# Nanobody design against a SecDF P1 head subdomain protein

The target is a SecDF P1 head subdomain domain-containing protein from an unclassified Curtobacterium.

Target sequence: MKGPRFTRLAAAAGLVAVLTGCATQAPPADGPAMKSLQLRAVVSEVEEACTAPPVTTDVAASACDQDGATTYRLAKSLGSITPTSAHLSDGEGAGGSIVLQLDRTDSDVLASATRETIDERMAILLDGRVISAPQVMEPLTGGEVTLAFGSSAEAREVDDRLRATTSEDSR

Starting nanobody, numbered sequentially: QVQLVESGGGLVQPGGRLRLSCAASGFIFRNTLMQWYRQSPGTERELVAAIKNEDTPPDYGDSVKGRFTISRDNAKTTVYLEMNSLKPEDTATYYCSAIPYLQQYWGRGTQVTVSS

All structures and effects on binding described here come from computation, with none measured in the laboratory.

## Near the target's glycine-rich loop and Met137

Q: What happens when the starting nanobody, the first baseline, has Gly26 changed to Gln and Asp59 to Val?

A: The variant is predicted to bind far worse, with no reliable placement on the target. In CDR1, Gly26 only grazed target Met137. In CDR2, Asp59 hydrogen-bonded to target Ser152 and the Gly95 backbone. Valine's side chain cannot make those bonds, a plausible cause, though the changes are not tested separately.

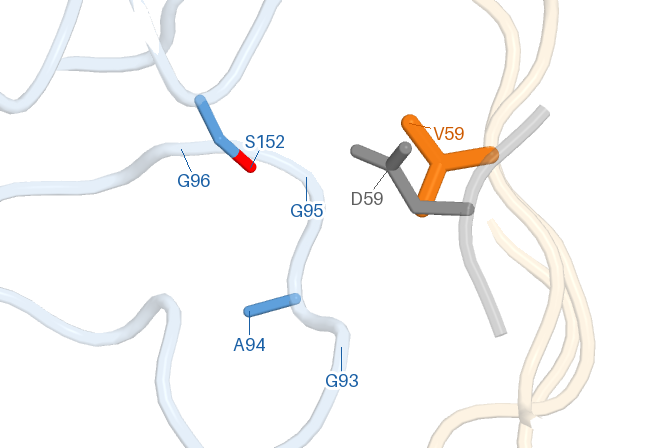
Asp59 to Val near target Gly95 and Ser152, with the old side chain gray, the new one orange and target residues blue. Dashes in these pictures mark polar contacts in a single prediction; the text follows the consensus of the predictions, so the two can differ.

Q: What does changing Tyr101 to Gly in CDR3 do?

A: Predicted affinity increases greatly, and this becomes the baseline. Tyrosine lay against target Pro134 through Glu138 and Leu140, hydrogen-bonding to the Glu138 backbone, whereas glycine scarcely reaches the surface. Elsewhere, binder Gln35 replaces Asp59 in bonding to the target's Gly95 backbone, and binder Leu47 and Ala50 gain contacts with that loop. The nanobody may settle better overall, since the local contacts alone do not explain the gain.

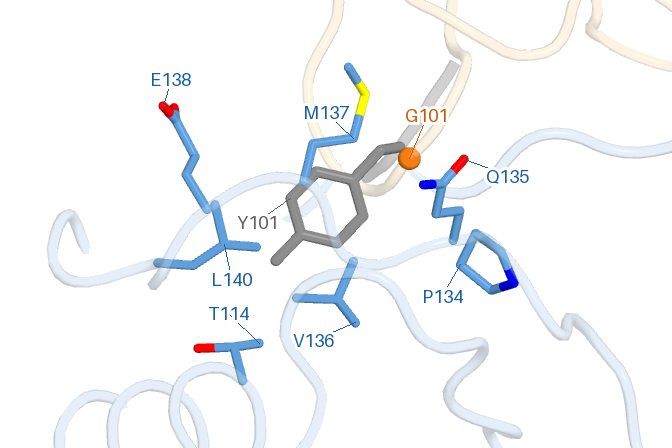
Tyr101 to Gly beside target Pro134 through Glu138 and Leu140.

Q: How does the design fare with Leu33 to Lys, Gly101 to Thr and Leu102 to Ile?

A: The result is a large predicted loss, without a dependable model of the complex. Leu33 in CDR1 rested on target Gly96 and Ala148, and Leu102 on target Pro134, Leu140 and Val145. A charge at the first site could be costly, as could branching near the CDR3 backbone, but no single change can be blamed.

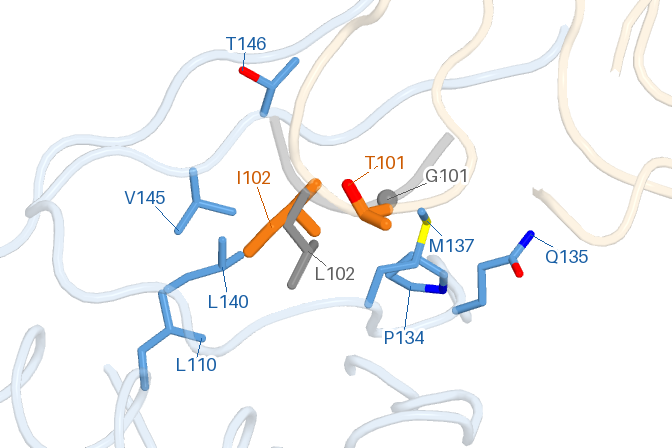
Leu102 to Ile and Gly101 to Thr near target Pro134, Leu140, Val145 and Thr146.

Q: What is the effect of Gly26 to Arg alone?

A: It is computed to be strongly unfavorable. Like glycine, arginine only brushes target Met137, yet binder Leu47 and Ala50 lose their contacts with target Asp90 and Gly95, respectively. Glycine may permit a CDR1 shape that other residues disturb, though the contacts do not establish this.

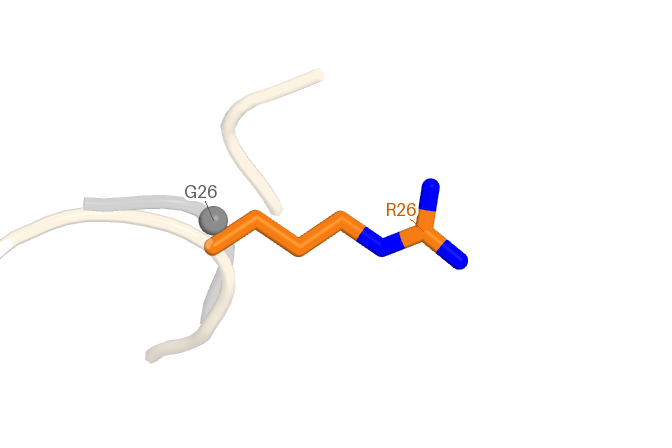
Gly26 to Arg, with no target residue close enough to be drawn.

## Along CDR3 and the target's Thr146 strand

Q: What follows from Thr56 to Tyr together with Leu102 to Phe?

A: Predicted affinity is essentially unchanged, so the baseline stays. In CDR2, Tyr56 sits more firmly against target Gly150. Phe102 keeps the backbone hydrogen bond to target Thr146 and reaches further, to target Met122, Ile124 and Leu147. This hydrophobic pocket seems to have room for a ring, but the added contacts bring no net benefit.

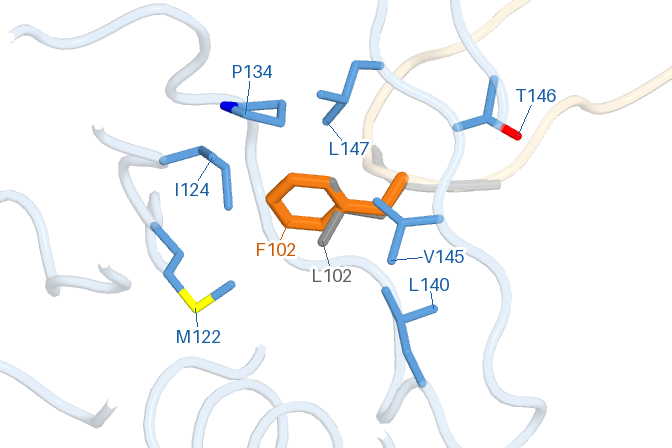
Leu102 to Phe among target Met122, Ile124, Pro134, Leu140, Val145 and Leu147.

Q: What about Ile99 to Val in CDR3?

A: The variant is predicted to bind about as well as the baseline and is not adopted. Both side chains lie against target Thr146 and Ala148, suggesting that isoleucine's extra carbon contributes little.

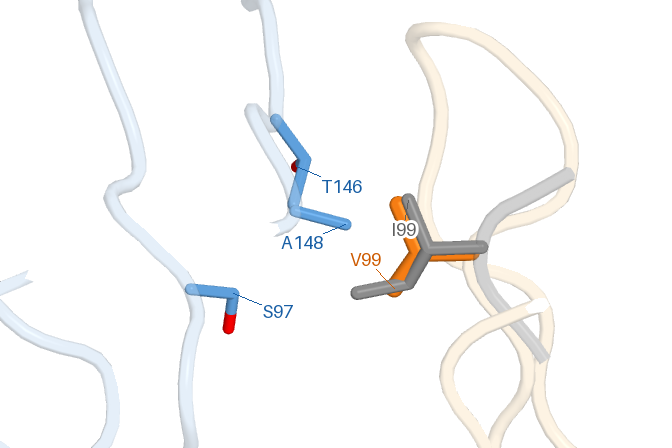
Ile99 to Val beside target Ser97, Thr146 and Ala148.

Q: How do Ile28 to Ser and Gln103 to Arg affect binding?

A: They give a predicted gain, and both enter the baseline. Ser28 gives up a faint CDR1 contact with target Gln135. Position 103 trades contact with target Leu140 for a salt bridge to target Glu138. Pairing opposite charges is the likelier explanation, although Arg103 is not tested alone.

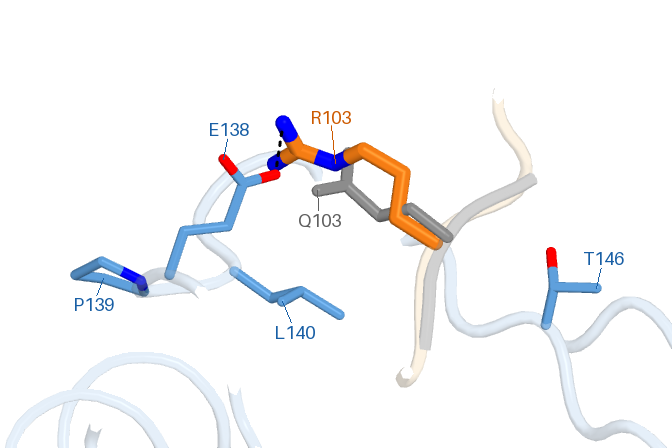
Gln103 to Arg near target Glu138 and Leu140.

Q: What happens on changing Gly101 to Phe?

A: Predicted affinity decreases sharply, and the baseline holds. The ring covers target Thr114, Pro134 through Met137 and Leu140, while binder Leu102 gains contact with target Ile124. However, binder Gln35 loses a hydrogen bond to target Ser97, Ala50 leaves target Gly95, and Gln104 leaves target Thr146. Filling this site may pull the nanobody out of register elsewhere.

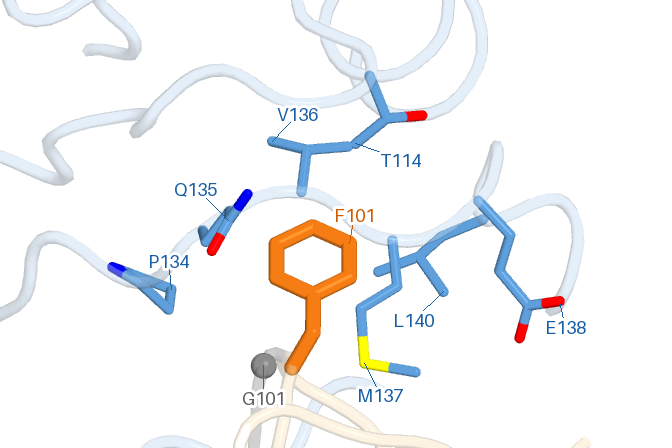
Gly101 to Phe against target Thr114, Pro134 through Met137 and Leu140.

## The CDR2 flank and its neighbors

Q: What if Lys52 to Phe and Thr56 to Gly accompany Gly101 to Phe?

A: This variant is predicted to bind better and becomes the baseline. Lys52 rested on target Gly150, whereas Phe52 spreads over target Gly96 and Phe149 through Ser152, a surface whose glycines leave room for a flat ring. Gly56 stays marginal, and binder Asp59 gains a salt bridge to target Arg156. Phe101 makes the same contacts as in the previous variant, but binder Gln35 and Ala50 now keep theirs. The CDR2 pair thus accounts for the reversal, though their individual shares are unknown.

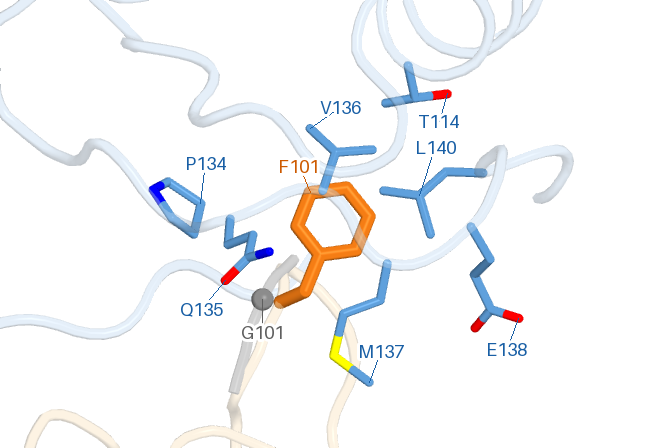
Gly101 to Phe beside target Thr114, Pro134 through Glu138 and Leu140.

Q: How does Ile99 to Val combine with Leu102 to Arg?

A: The pair is computed to be highly unfavorable, and no trustworthy binding mode emerges. Val99 was neutral earlier, which points to Arg102. It would bring a charge into the pocket formed by target Ile124, Pro134, Leu140 and Val145, where leucine had nonpolar partners.

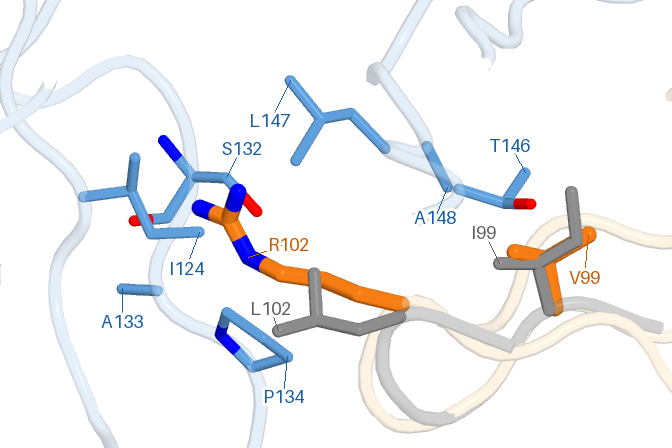
Leu102 to Arg and Ile99 to Val, laid onto the earlier design's pose near target Ile124, Pro134, Thr146 and Ala148.

Q: What comes of Leu33 to Thr with Ala50 to Thr?

A: Predicted affinity decreases. The shorter Thr33 loses target Gly96 and Ala148 and only skims target Phe149. In CDR2, Thr50 keeps contact with target Gly95 and adds a hydrogen bond to the target's Ala94 backbone, but binder Asp59 loses its salt bridge. The new bond apparently cannot offset these losses.

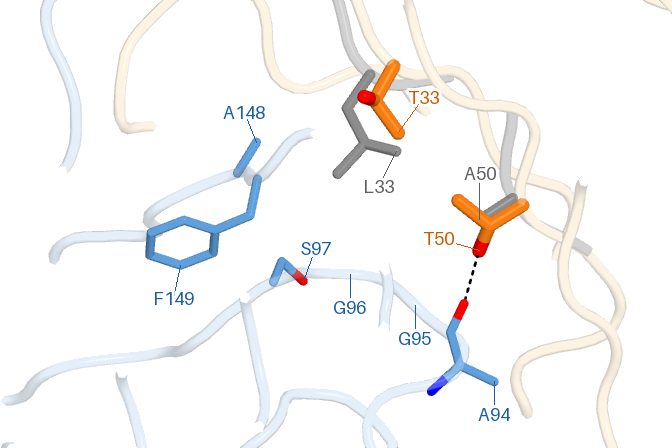
Leu33 to Thr and Ala50 to Thr near target Ala94 through Ser97, Ala148 and Phe149.

Q: What results from Leu33 to Trp and Arg103 to Tyr?

A: The variant is predicted to bind much worse and cannot be placed with confidence. Tryptophan may be too bulky for leucine's spot by target Gly96 and Ala148, and tyrosine cannot form the salt bridge to target Glu138. Either change could be responsible.

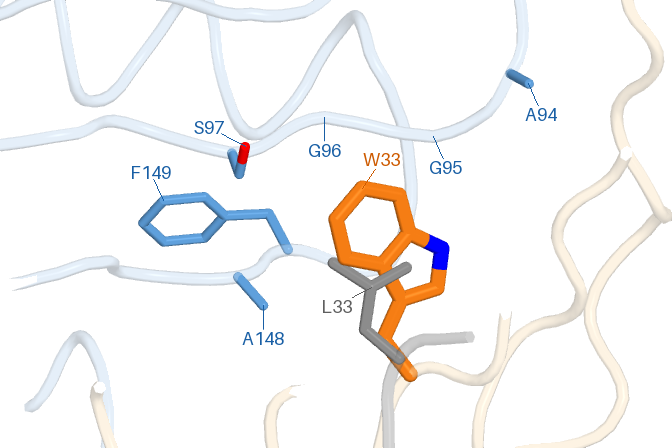
Leu33 to Trp near target Gly96, Ser97, Ala148 and Phe149.

## The CDR3 tip and the surrounding loops

Q: What does Phe101 to Ile do?

A: It is computed to be unfavorable. Isoleucine retains only target Met137 from the broad patch that phenylalanine covered. On this baseline, hydrophobicity alone seems insufficient, and the ring's reach and shape probably matter.

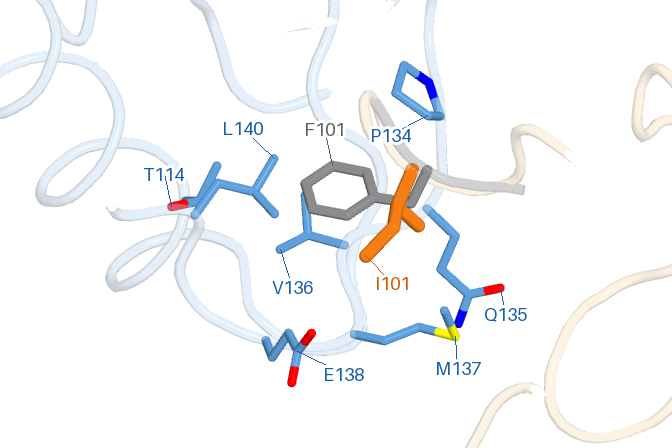
Phe101 to Ile near target Thr114, Pro134, Met137 and Leu140.

Q: How do Gly26 to Val, Leu33 to Arg and Phe52 to Tyr fare together?

A: They produce a large predicted loss. Val26 has no lasting target contact. Arg33 keeps leucine's partners and hydrogen-bonds to the target's Gly95 backbone, but Tyr52 holds only target Phe149 and Gly150. Binder Phe27 shifts from target Met137 to Gln135, Ala50 leaves target Gly95, and Asp59 loses its salt bridge. The disruption is widespread and cannot be assigned to one change.

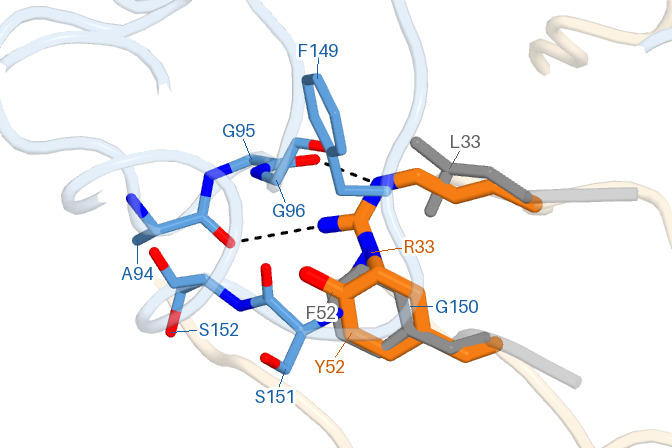
Phe52 to Tyr and Leu33 to Arg near target Gly95, Gly96 and Phe149 through Ser152.

Q: What is the effect of Ala50 to Gly with Leu102 to Pro?

A: Predicted affinity decreases steeply. Gly50 lets go of target Gly95. Pro102 retains a backbone hydrogen bond with target Thr146 and lies against target Glu138 and Leu140, but no longer reaches Ile124, Pro134 or Val145. Binder Phe27 and Phe52 also lose contacts. Despite some new contacts elsewhere, the emptier pocket is a plausible contributor.

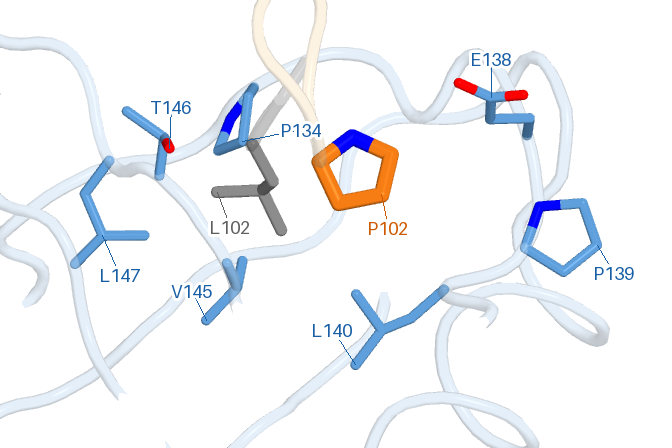
Leu102 to Pro near target Pro134, Glu138, Leu140, Val145 and Thr146.

Q: What happens with Phe101 to Lys?

A: The change is computed to be very unfavorable, leaving no credible model of the complex. Lysine probably both forfeits the ring's contacts and puts a charge among target Pro134, Val136, Met137 and Leu140.

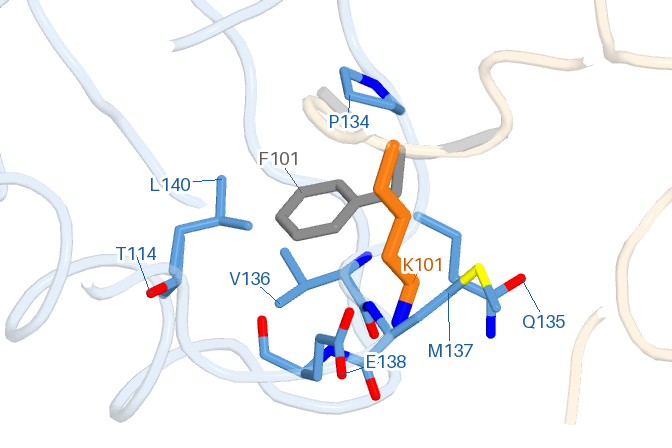
Phe101 to Lys, laid onto the earlier design's pose near target Pro134 through Glu138 and Leu140.

## What this target wants from a binder

The best design carries Ile28 to Ser, Lys52 to Phe, Thr56 to Gly, Tyr101 to Phe and Gln103 to Arg. It is predicted to bind far better than the start, with a confidently modelled interface.

Final sequence: QVQLVESGGGLVQPGGRLRLSCAASGFSFRNTLMQWYRQSPGTERELVAAIFNEDGPPDYGDSVKGRFTISRDNAKTTVYLEMNSLKPEDTATYYCSAIPFLRQYWGRGTQVTVSS

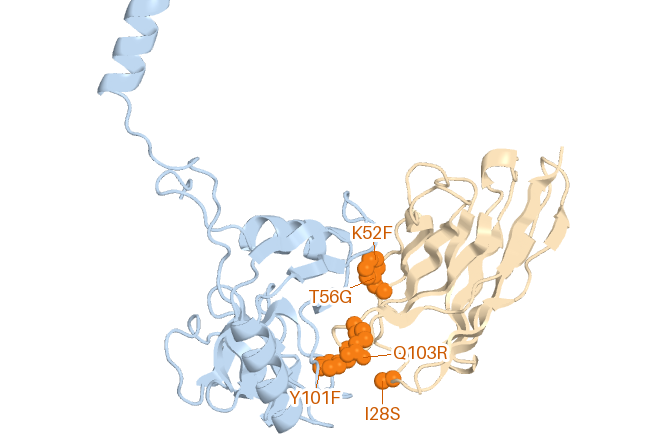
The final complex, with the target pale blue, the binder pale orange and side chains that differ from the start as orange spheres.

In the binder's CDR3, the predictions favor a sizable hydrophobic residue at 102, leucine or possibly phenylalanine, filling the pocket beside the backbone bond to target Thr146. Isoleucine or valine suits 99, and the favored designs pair Arg103 with target Glu138. Position 101 depends on context: glycine is favored with the original CDR2, while phenylalanine works alongside Phe52 and Gly56.

On the other flank, the predictions favor binder Phe52 against the target's Gly150 loop and Asp59 bonding to target Ser152 and Arg156. They also favor keeping binder Leu33, Gln35 and Ala50 against target Gly95 through Ser97, and Gly26 in CDR1, although most of these positions are never varied alone.

The predictions argue against positive charge at 101 and probably 102, a shortened side chain at 102, and added bulk that costs contacts on the opposite flank. More contacts at one position do not by themselves raise predicted affinity.